Interviewer: The target is a bacterial PqqD family protein: MKIKENITIKQIGDESILVANDGQQISYTRVISLNSSAEFLIAGSFGNDFTVEDWAERLAERYGIDRSRAMADARALVDKLIQAGVLYE

The starting minibinder is: QNEKAELKSESKEALLFIYRLIARAFPGLPPELATRTFFVLIFKYGMKNPEKLANIFIKIVIEENKIPDPEKFLKEQRETFERYKNNPELYRVI

A model of the two together, with the target as the first chain:
């Protein structure tokens, strides 16, 4: 999986805001609020291929959660980001 | 000026500050995306009187960017506001 090239993340106060520009068509551009774990994974993955397992390992290490919970959380996040048009594959 | 009595409140000053934070974070961001960013914040935090806050913020965006057709812009942003209100999946992950 990869993050689409048209993704920008910025901090606005305490909020992490993602903008997804789809070929500069304003009507299809999404503005999305990210929690800290989503920002952590996305910011470290630009320009790289990754798997759900890669994200699960990063979550488990970063937050001290067990592998099965980290895997479930990574899968859920990936599915939501694919649905939102942030990831492909 | 007198019809904008509610714009003299501290909430207008807070919204102008938020607009300037957005503009600084995203240099060159289209005005439409600035309003969408604020709508995300309104709905994420469950702010009271979201329609009123959205209207005040849209007017700030119009003024700060000297929008050529402010009535058309206002109408379009209010339609976007209603879309976000009715469809949380458009702007929220988790």
């Amino acid at each position: 999986m990869k993050i689409k090239e048209n993704i920008t993340i910025k901090q606005i106060g305490d909020e992490s805001i993602l903008v997804a520009n789809d070929g500069q068509q304003i009507s299809y551009t999404r503005v999305i609020s990210l929690n800290s774990s989503a920002e952590f994974l996305i910011a470290g993955s630009f320009g790289n291929d990754f798997t759900v397992e890669d994200w699960a390992e990063r979550l488990a290490e970063r937050y001290g959660i067990d592998r099965s919970r980290a895997m479930a959380d990574a899968r859920a996040l990936v599915d939501k980001l694919i649905q939102a048009g942030v990831l492909y594959e | 000026q007198n019809e904008k009595a509610e714009l003299k409140s501290e909430s207008k000053e807070a919204l102008l500050f938020i607009y300037r934070l957005i503009a600084r974070a995203f240099p060159g961001l289209p005005p439409e995306l600035a309003t969408r960013t604020f709508f995300v914040l309104i709905f994420k935090y469950g702010m009271k009187n979201p329609e009123k806050l959205a209207n005040i913020f849209i007017k700030i965006v119009i003024e700060e960017n000297k929008i050529p057709d402010p009535e058309k812009f206002l109408k379009e942003q209010r339609e976007t506001f209603e879309r976000y209100k009715n469809n949380p999946e458009l702007y929220r992950v988790i």

Designer: All structures and binding outcomes here are predictions, with no experimental measurement behind them.

Interviewer: How does predicted affinity respond to V93→E in the binder?

Designer: V93, in a loop, rests against target I32 and L81. Predicted affinity falls, so the starting design remains the incumbent. The variant has no reliable pose, but a charge probably suits those hydrophobic neighbours poorly.

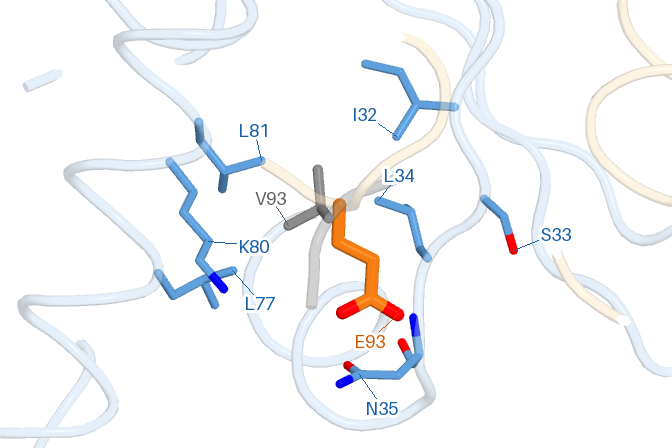
V93→E overlaid on the earlier pose, with the old side chain gray, the new one orange and target residues, including I32 and L81, blue. In every panel, a dashed line is a polar contact in that particular model; the discussion ignores those that don't recur across predictions.

Interviewer: What is the expected outcome of I94→F?

Designer: This loop residue only grazes target N35 and K80. Binding probably diminishes, and I94 stays. The variant cannot be placed with confidence, so contacts offer no explanation.

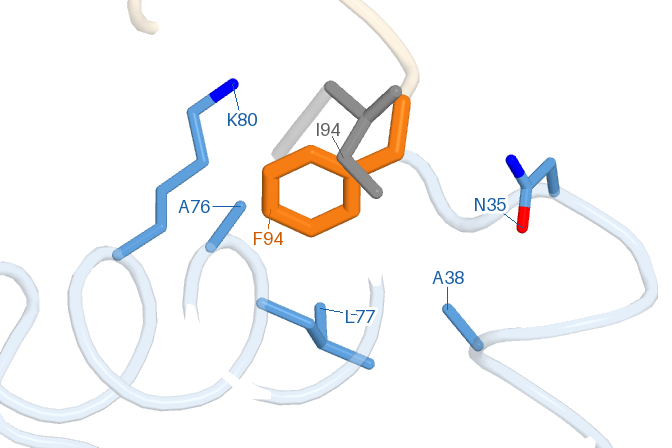
I94→F with target N35, L77 and K80.

Interviewer: What does T37→I do to binding?

Designer: T37, on helix 3, lies against target I17. The change greatly strengthens predicted binding and gives a new incumbent. Isoleucine keeps that contact and adds target I12 and V31, while binder F26 gains target T8. Replacing a hydroxyl with hydrocarbon likely suits this hydrophobic face of the target's strands.

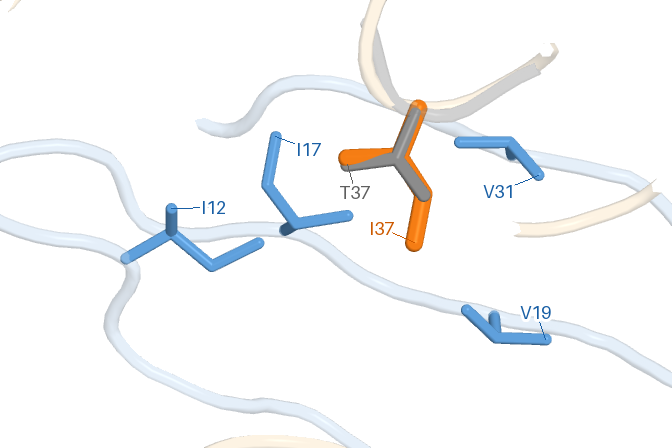
T37→I with target I12, I17 and V31.

Interviewer: Is L33→Y/V93→N likely to hurt the interaction?

Designer: L33, on helix 3, meets target I26 and T29, while V93 meets target I32 and L81. Yes, it is predicted to hurt badly, and both changes are dropped. No dependable pose emerges. Tyrosine may crowd its site, or asparagine may sacrifice hydrophobic contact, but this round cannot separate them.

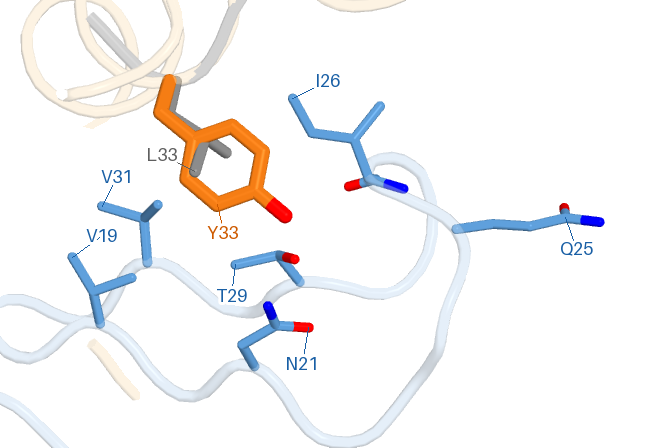
L33→Y overlaid on the earlier pose, with target I26 and T29.

Interviewer: Describe the effect of Q1→Y/E89→Q on predicted affinity.

Designer: Both sit in loops: Q1 touches target G13, and E89 has no lasting target contact. Predicted affinity falls sharply, so the incumbent stands. Without a trustworthy pose, the cause is unclear and neither change can be singled out.

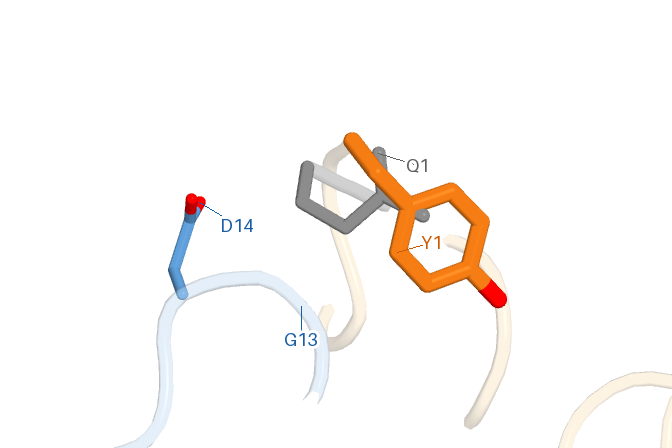
Q1→Y with target G13 and D14.

Interviewer: What should we expect from F26→W?

Designer: F26 reaches from a loop across target T8, K10, I12, I17 and V19. Binding is expected to improve, and W26 is carried forward. Tryptophan touches target T8, K10 and V19. Elsewhere, binder A25 gains target I12, and binder E3 gains packing against target E15 as binder K44 loses it. The larger ring has fewer partners here, so the benefit may come from the surrounding interface settling differently.

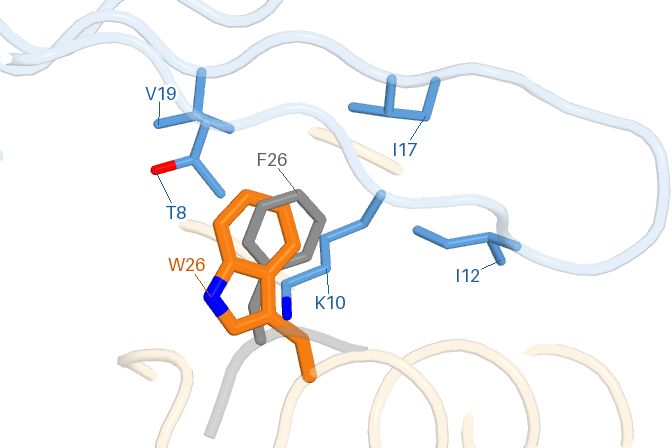
F26→W with target T8, K10 and V19.

Interviewer: What does L21→V do?

Designer: L21, on helix 2, just brushes target I12. Nothing notable follows: predicted binding holds steady, and L21 stays. Valine does settle against target I12, but apparently that adds little.

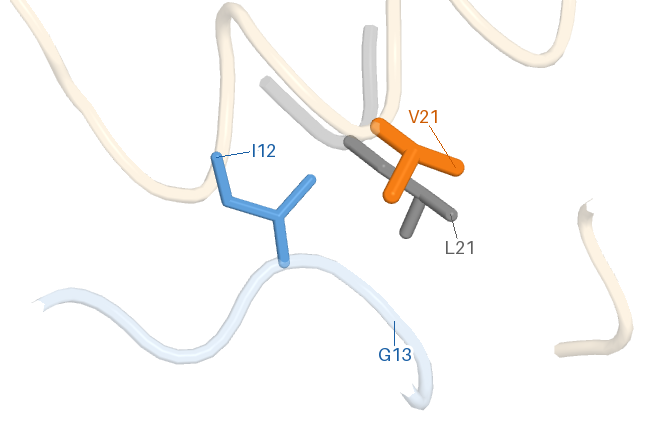
L21→V with target I12 and G13.

Interviewer: Would L21→Y hurt the interaction?

Designer: It replaces the same leucine at the edge of target I12. Yes, binding is predicted to suffer, so the incumbent stays. Tyrosine lies against target I12 and G13, while binder E3 loses contact with target E15. The ring may gain its contacts by disturbing its neighbours.

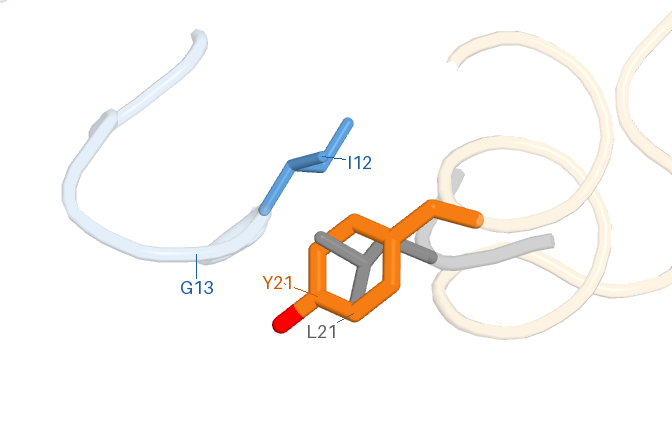
L21→Y with target I12 and G13.

Interviewer: Where does predicted affinity go with E3→Y?

Designer: E3, on helix 1, lies along target G13, D14 and E15, hydrogen bonding to the backbone of the first two despite the like charges of D14 and E15. Predicted affinity falls, and E3 stays. Tyrosine bonds to the backbone of target I12 and G13 and still touches E15, but leaves D14. Its bulk may cost more than removing the repulsion gains.

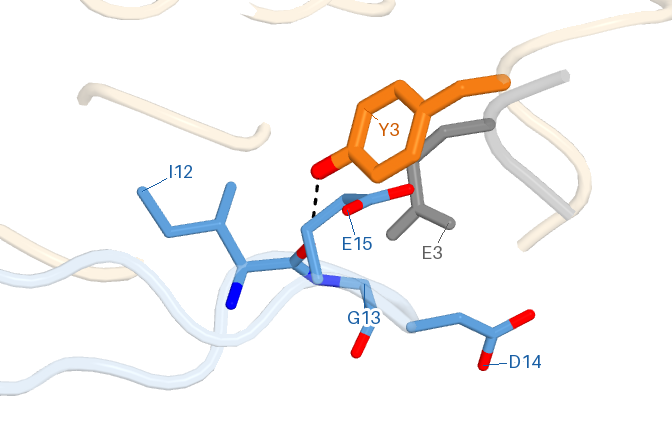
E3→Y with target I12, G13, D14 and E15.

Interviewer: What is the expected result of L41→R?

Designer: L41, on helix 3, leans on target E15. Expected binding is greatly diminished, so leucine is retained. Arginine only skims target D14 and E15, and binder E3 loses its packing on G13 and its hydrogen bond to D14. Binder K44 and V93 gain some packing, but the long, charged side chain seems to unsettle this acidic patch despite its complementary charge.

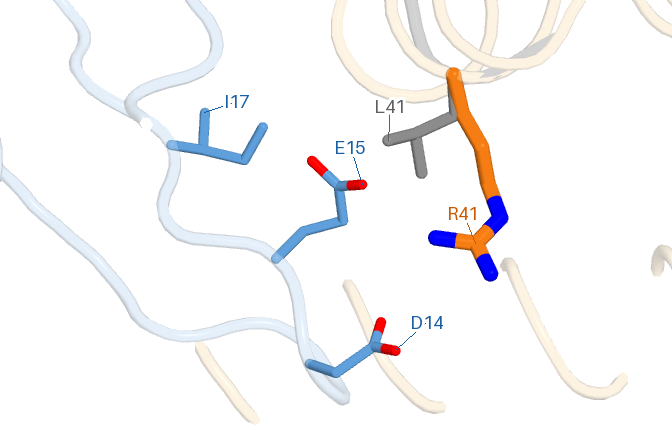
L41→R with target D14, E15 and I17.

Interviewer: How does I37→F affect binding?

Designer: In the incumbent, I37 sits on target I12 and I17. The change weakens predicted binding severely, and I37 stays. Phenylalanine also reaches target E15 and V31, but binder E3 again loses contacts with G13 and D14. The ring is probably too large to fit without shifting the surrounding interface.

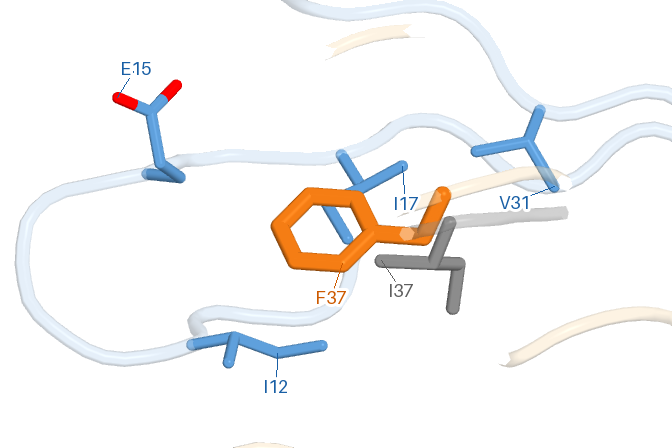
I37→F with target I12, E15, I17 and V31.

Interviewer: Is E3→D likely to do harm?

Designer: E3 touches target G13, D14 and E15, bonding to the backbone of G13 and D14. No, the predicted interaction stays about the same, and the incumbent is kept. Aspartate retains the bond to D14 and remains near E15, so shortening the acid probably leaves a similar balance of bonding and repulsion.

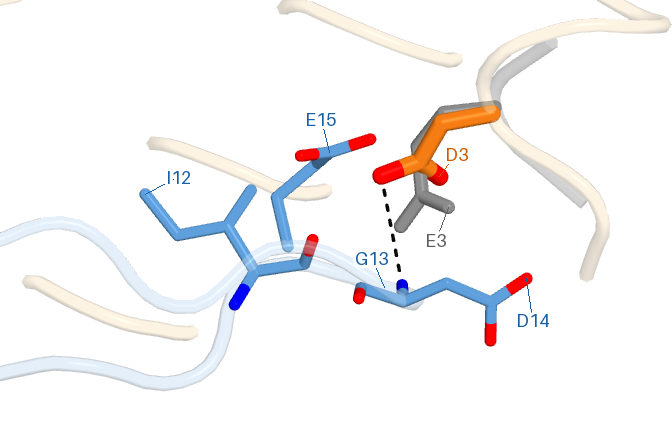
E3→D with target G13, D14 and E15.

Interviewer: What happens to predicted affinity with E3→L/V93→T?

Designer: E3 has those same contacts, while V93 now rests on target S33 and N35. Predicted affinity rises, and both changes enter the incumbent. L3 covers target I12, G13 and E15, with its backbone bonding to D14, and T93 meets target L34 and N35. Binder Q1 gains a backbone bond to D14, though binder A25 and V40 lose packing. Removing an acid beside the target's acids without adding a ring plausibly helps, but neither change can take the credit alone.

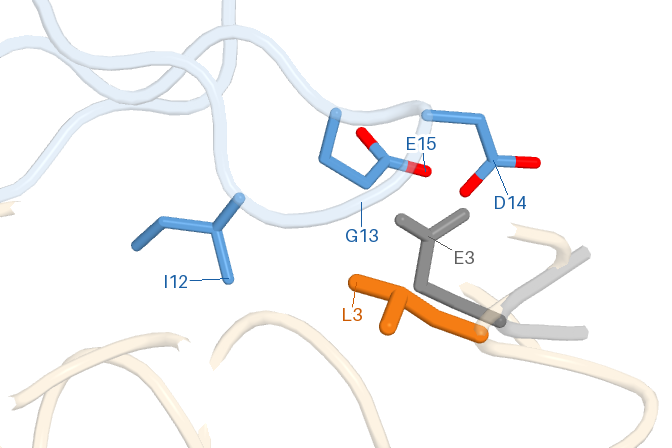
E3→L with target I12, G13, D14 and E15.

Interviewer: What outcome is expected for E6→L/W26→F?

Designer: E6, on helix 1, has no consistent target partner, and W26 now spans target T8, K10, I12, I17 and V19. Expected binding is essentially unchanged, and neither change is kept. L6 also finds no partner, while F26 covers the same residues as tryptophan, which may explain the tie.

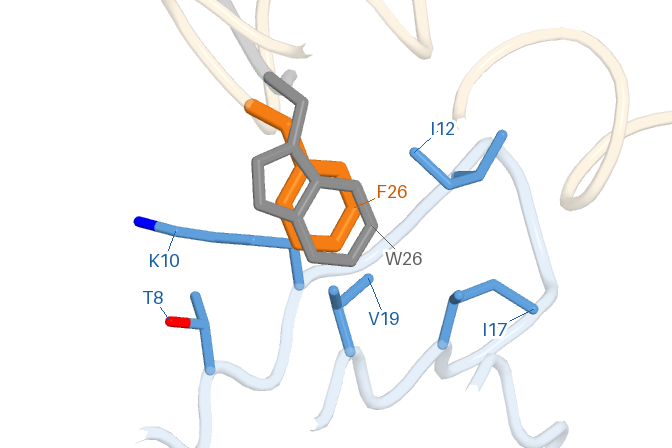
W26→F with target T8, K10, I12, I17 and V19.

Interviewer: What does W26→F do alone?

Designer: W26 starts on that same strand surface. Predicted binding holds steady, so tryptophan stays. Phenylalanine keeps all its partners, and binder A25 picks up target K10. Tryptophan's earlier advantage therefore seems to depend on the rest of the binder.

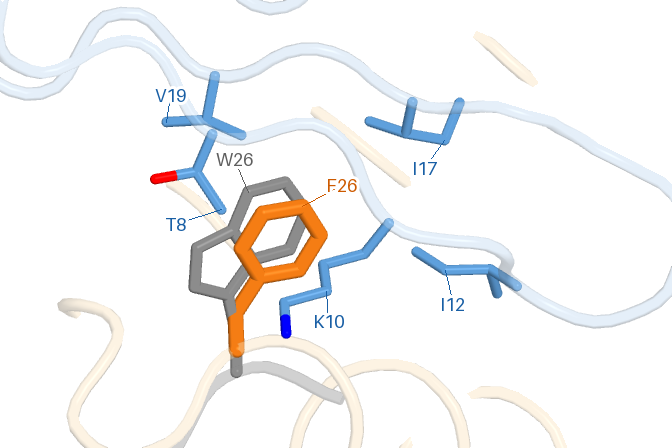
W26→F with target T8, K10, I12, I17 and V19.

Interviewer: Is E6→L alone likely to hurt?

Designer: E6 makes no persistent contact with the target. No, the modelled interaction stays much the same, and E6 remains. Leucine makes none either, presumably because this position lies outside the interface.

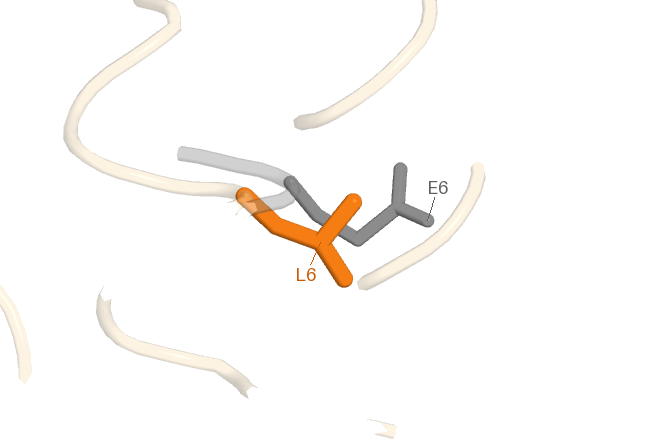
E6→L, with no target residue close enough to draw.

Interviewer: Describe predicted affinity after Q1→S/W26→F.

Designer: Q1 bonds backbone to backbone with target D14, and W26 covers target T8, K10, I12, I17 and V19. Predicted affinity holds steady, leaving the incumbent in place. Serine only brushes target G13 and D14, while phenylalanine preserves the ring's contacts. The terminal hydrogen bond appears dispensable in this combination.

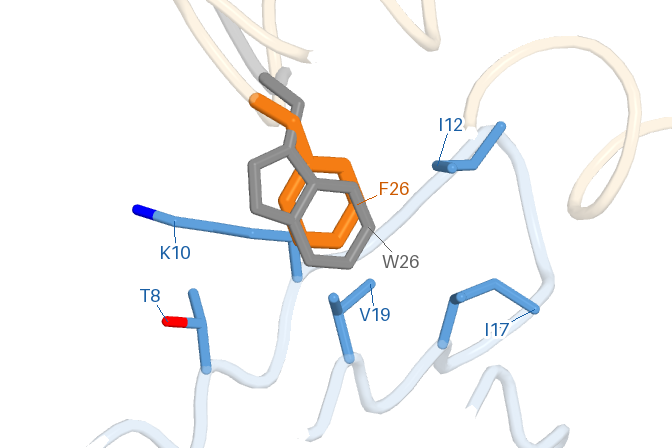
W26→F with target T8, K10, I12, I17 and V19.

Interviewer: What is the expected outcome of L3→F/I94→L?

Designer: L3 touches target I12, G13 and E15 and bonds to D14. I94 now nestles against target I32, K80 and L81, pairing its backbone with S33 and N35. Expected binding diminishes, and both changes are dropped. L94 keeps those contacts and adds a bond to N35, whereas F3 loses G13. A poor fit for the ring would echo E3→Y, though leucine's different branching could also matter.

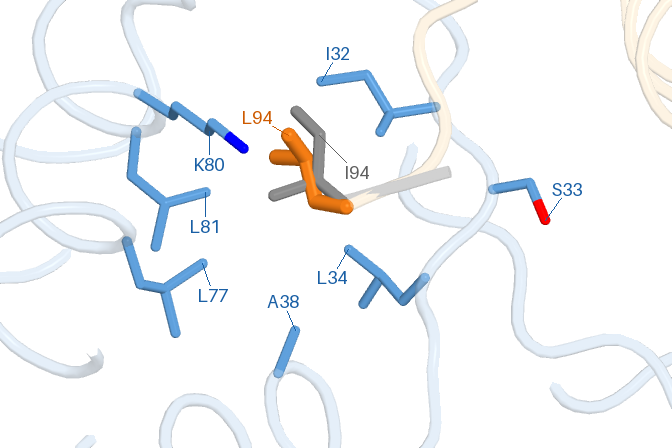
I94→L with target I32, S33, K80 and L81.

Interviewer: Which design ranks best overall?

Designer: The one carrying E3→L/F26→W/T37→I/V93→T, which has a confidently modelled interface and far better predicted binding than the start: QNLKAELKSESKEALLFIYRLIARAWPGLPPELATRIFFVLIFKYGMKNPEKLANIFIKIVIEENKIPDPEKFLKEQRETFERYKNNPELYRTI

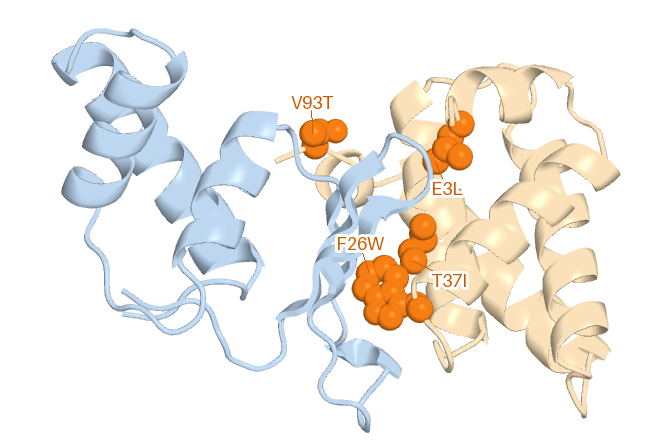
The final complex, with the target pale blue, the binder pale orange and side chains that differ from the start as orange spheres.

Interviewer: What does this target want from a binder?

Designer: The predictions favor well-fitted hydrophobic cover on its strands. The clearest case is isoleucine at binder position 37, against target I12, I17 and V31, where threonine and phenylalanine both fare far worse. Position 26 supplies an aromatic ring across target T8, K10 and V19, with tryptophan and phenylalanine comparable in the final setting.

They also favor L3 and T93 as a pair, with I94 against target I32, K80 and L81 and its backbone bonded to S33 and N35. Binder L41 rests on target E15, which forms a salt bridge with binder K44 and a hydrogen bond with binder Y45, while binder L33 and R36 hold target I26 and T29. The roles of K44, Y45 and R36 rest on modelled contacts alone.

The predictions argue against aromatic rings at binder positions 3, 21, 37 and 94, arginine at 41 and glutamate at 93. They favor side chains that fit without disturbing the binder's hold on target G13, D14 and E15.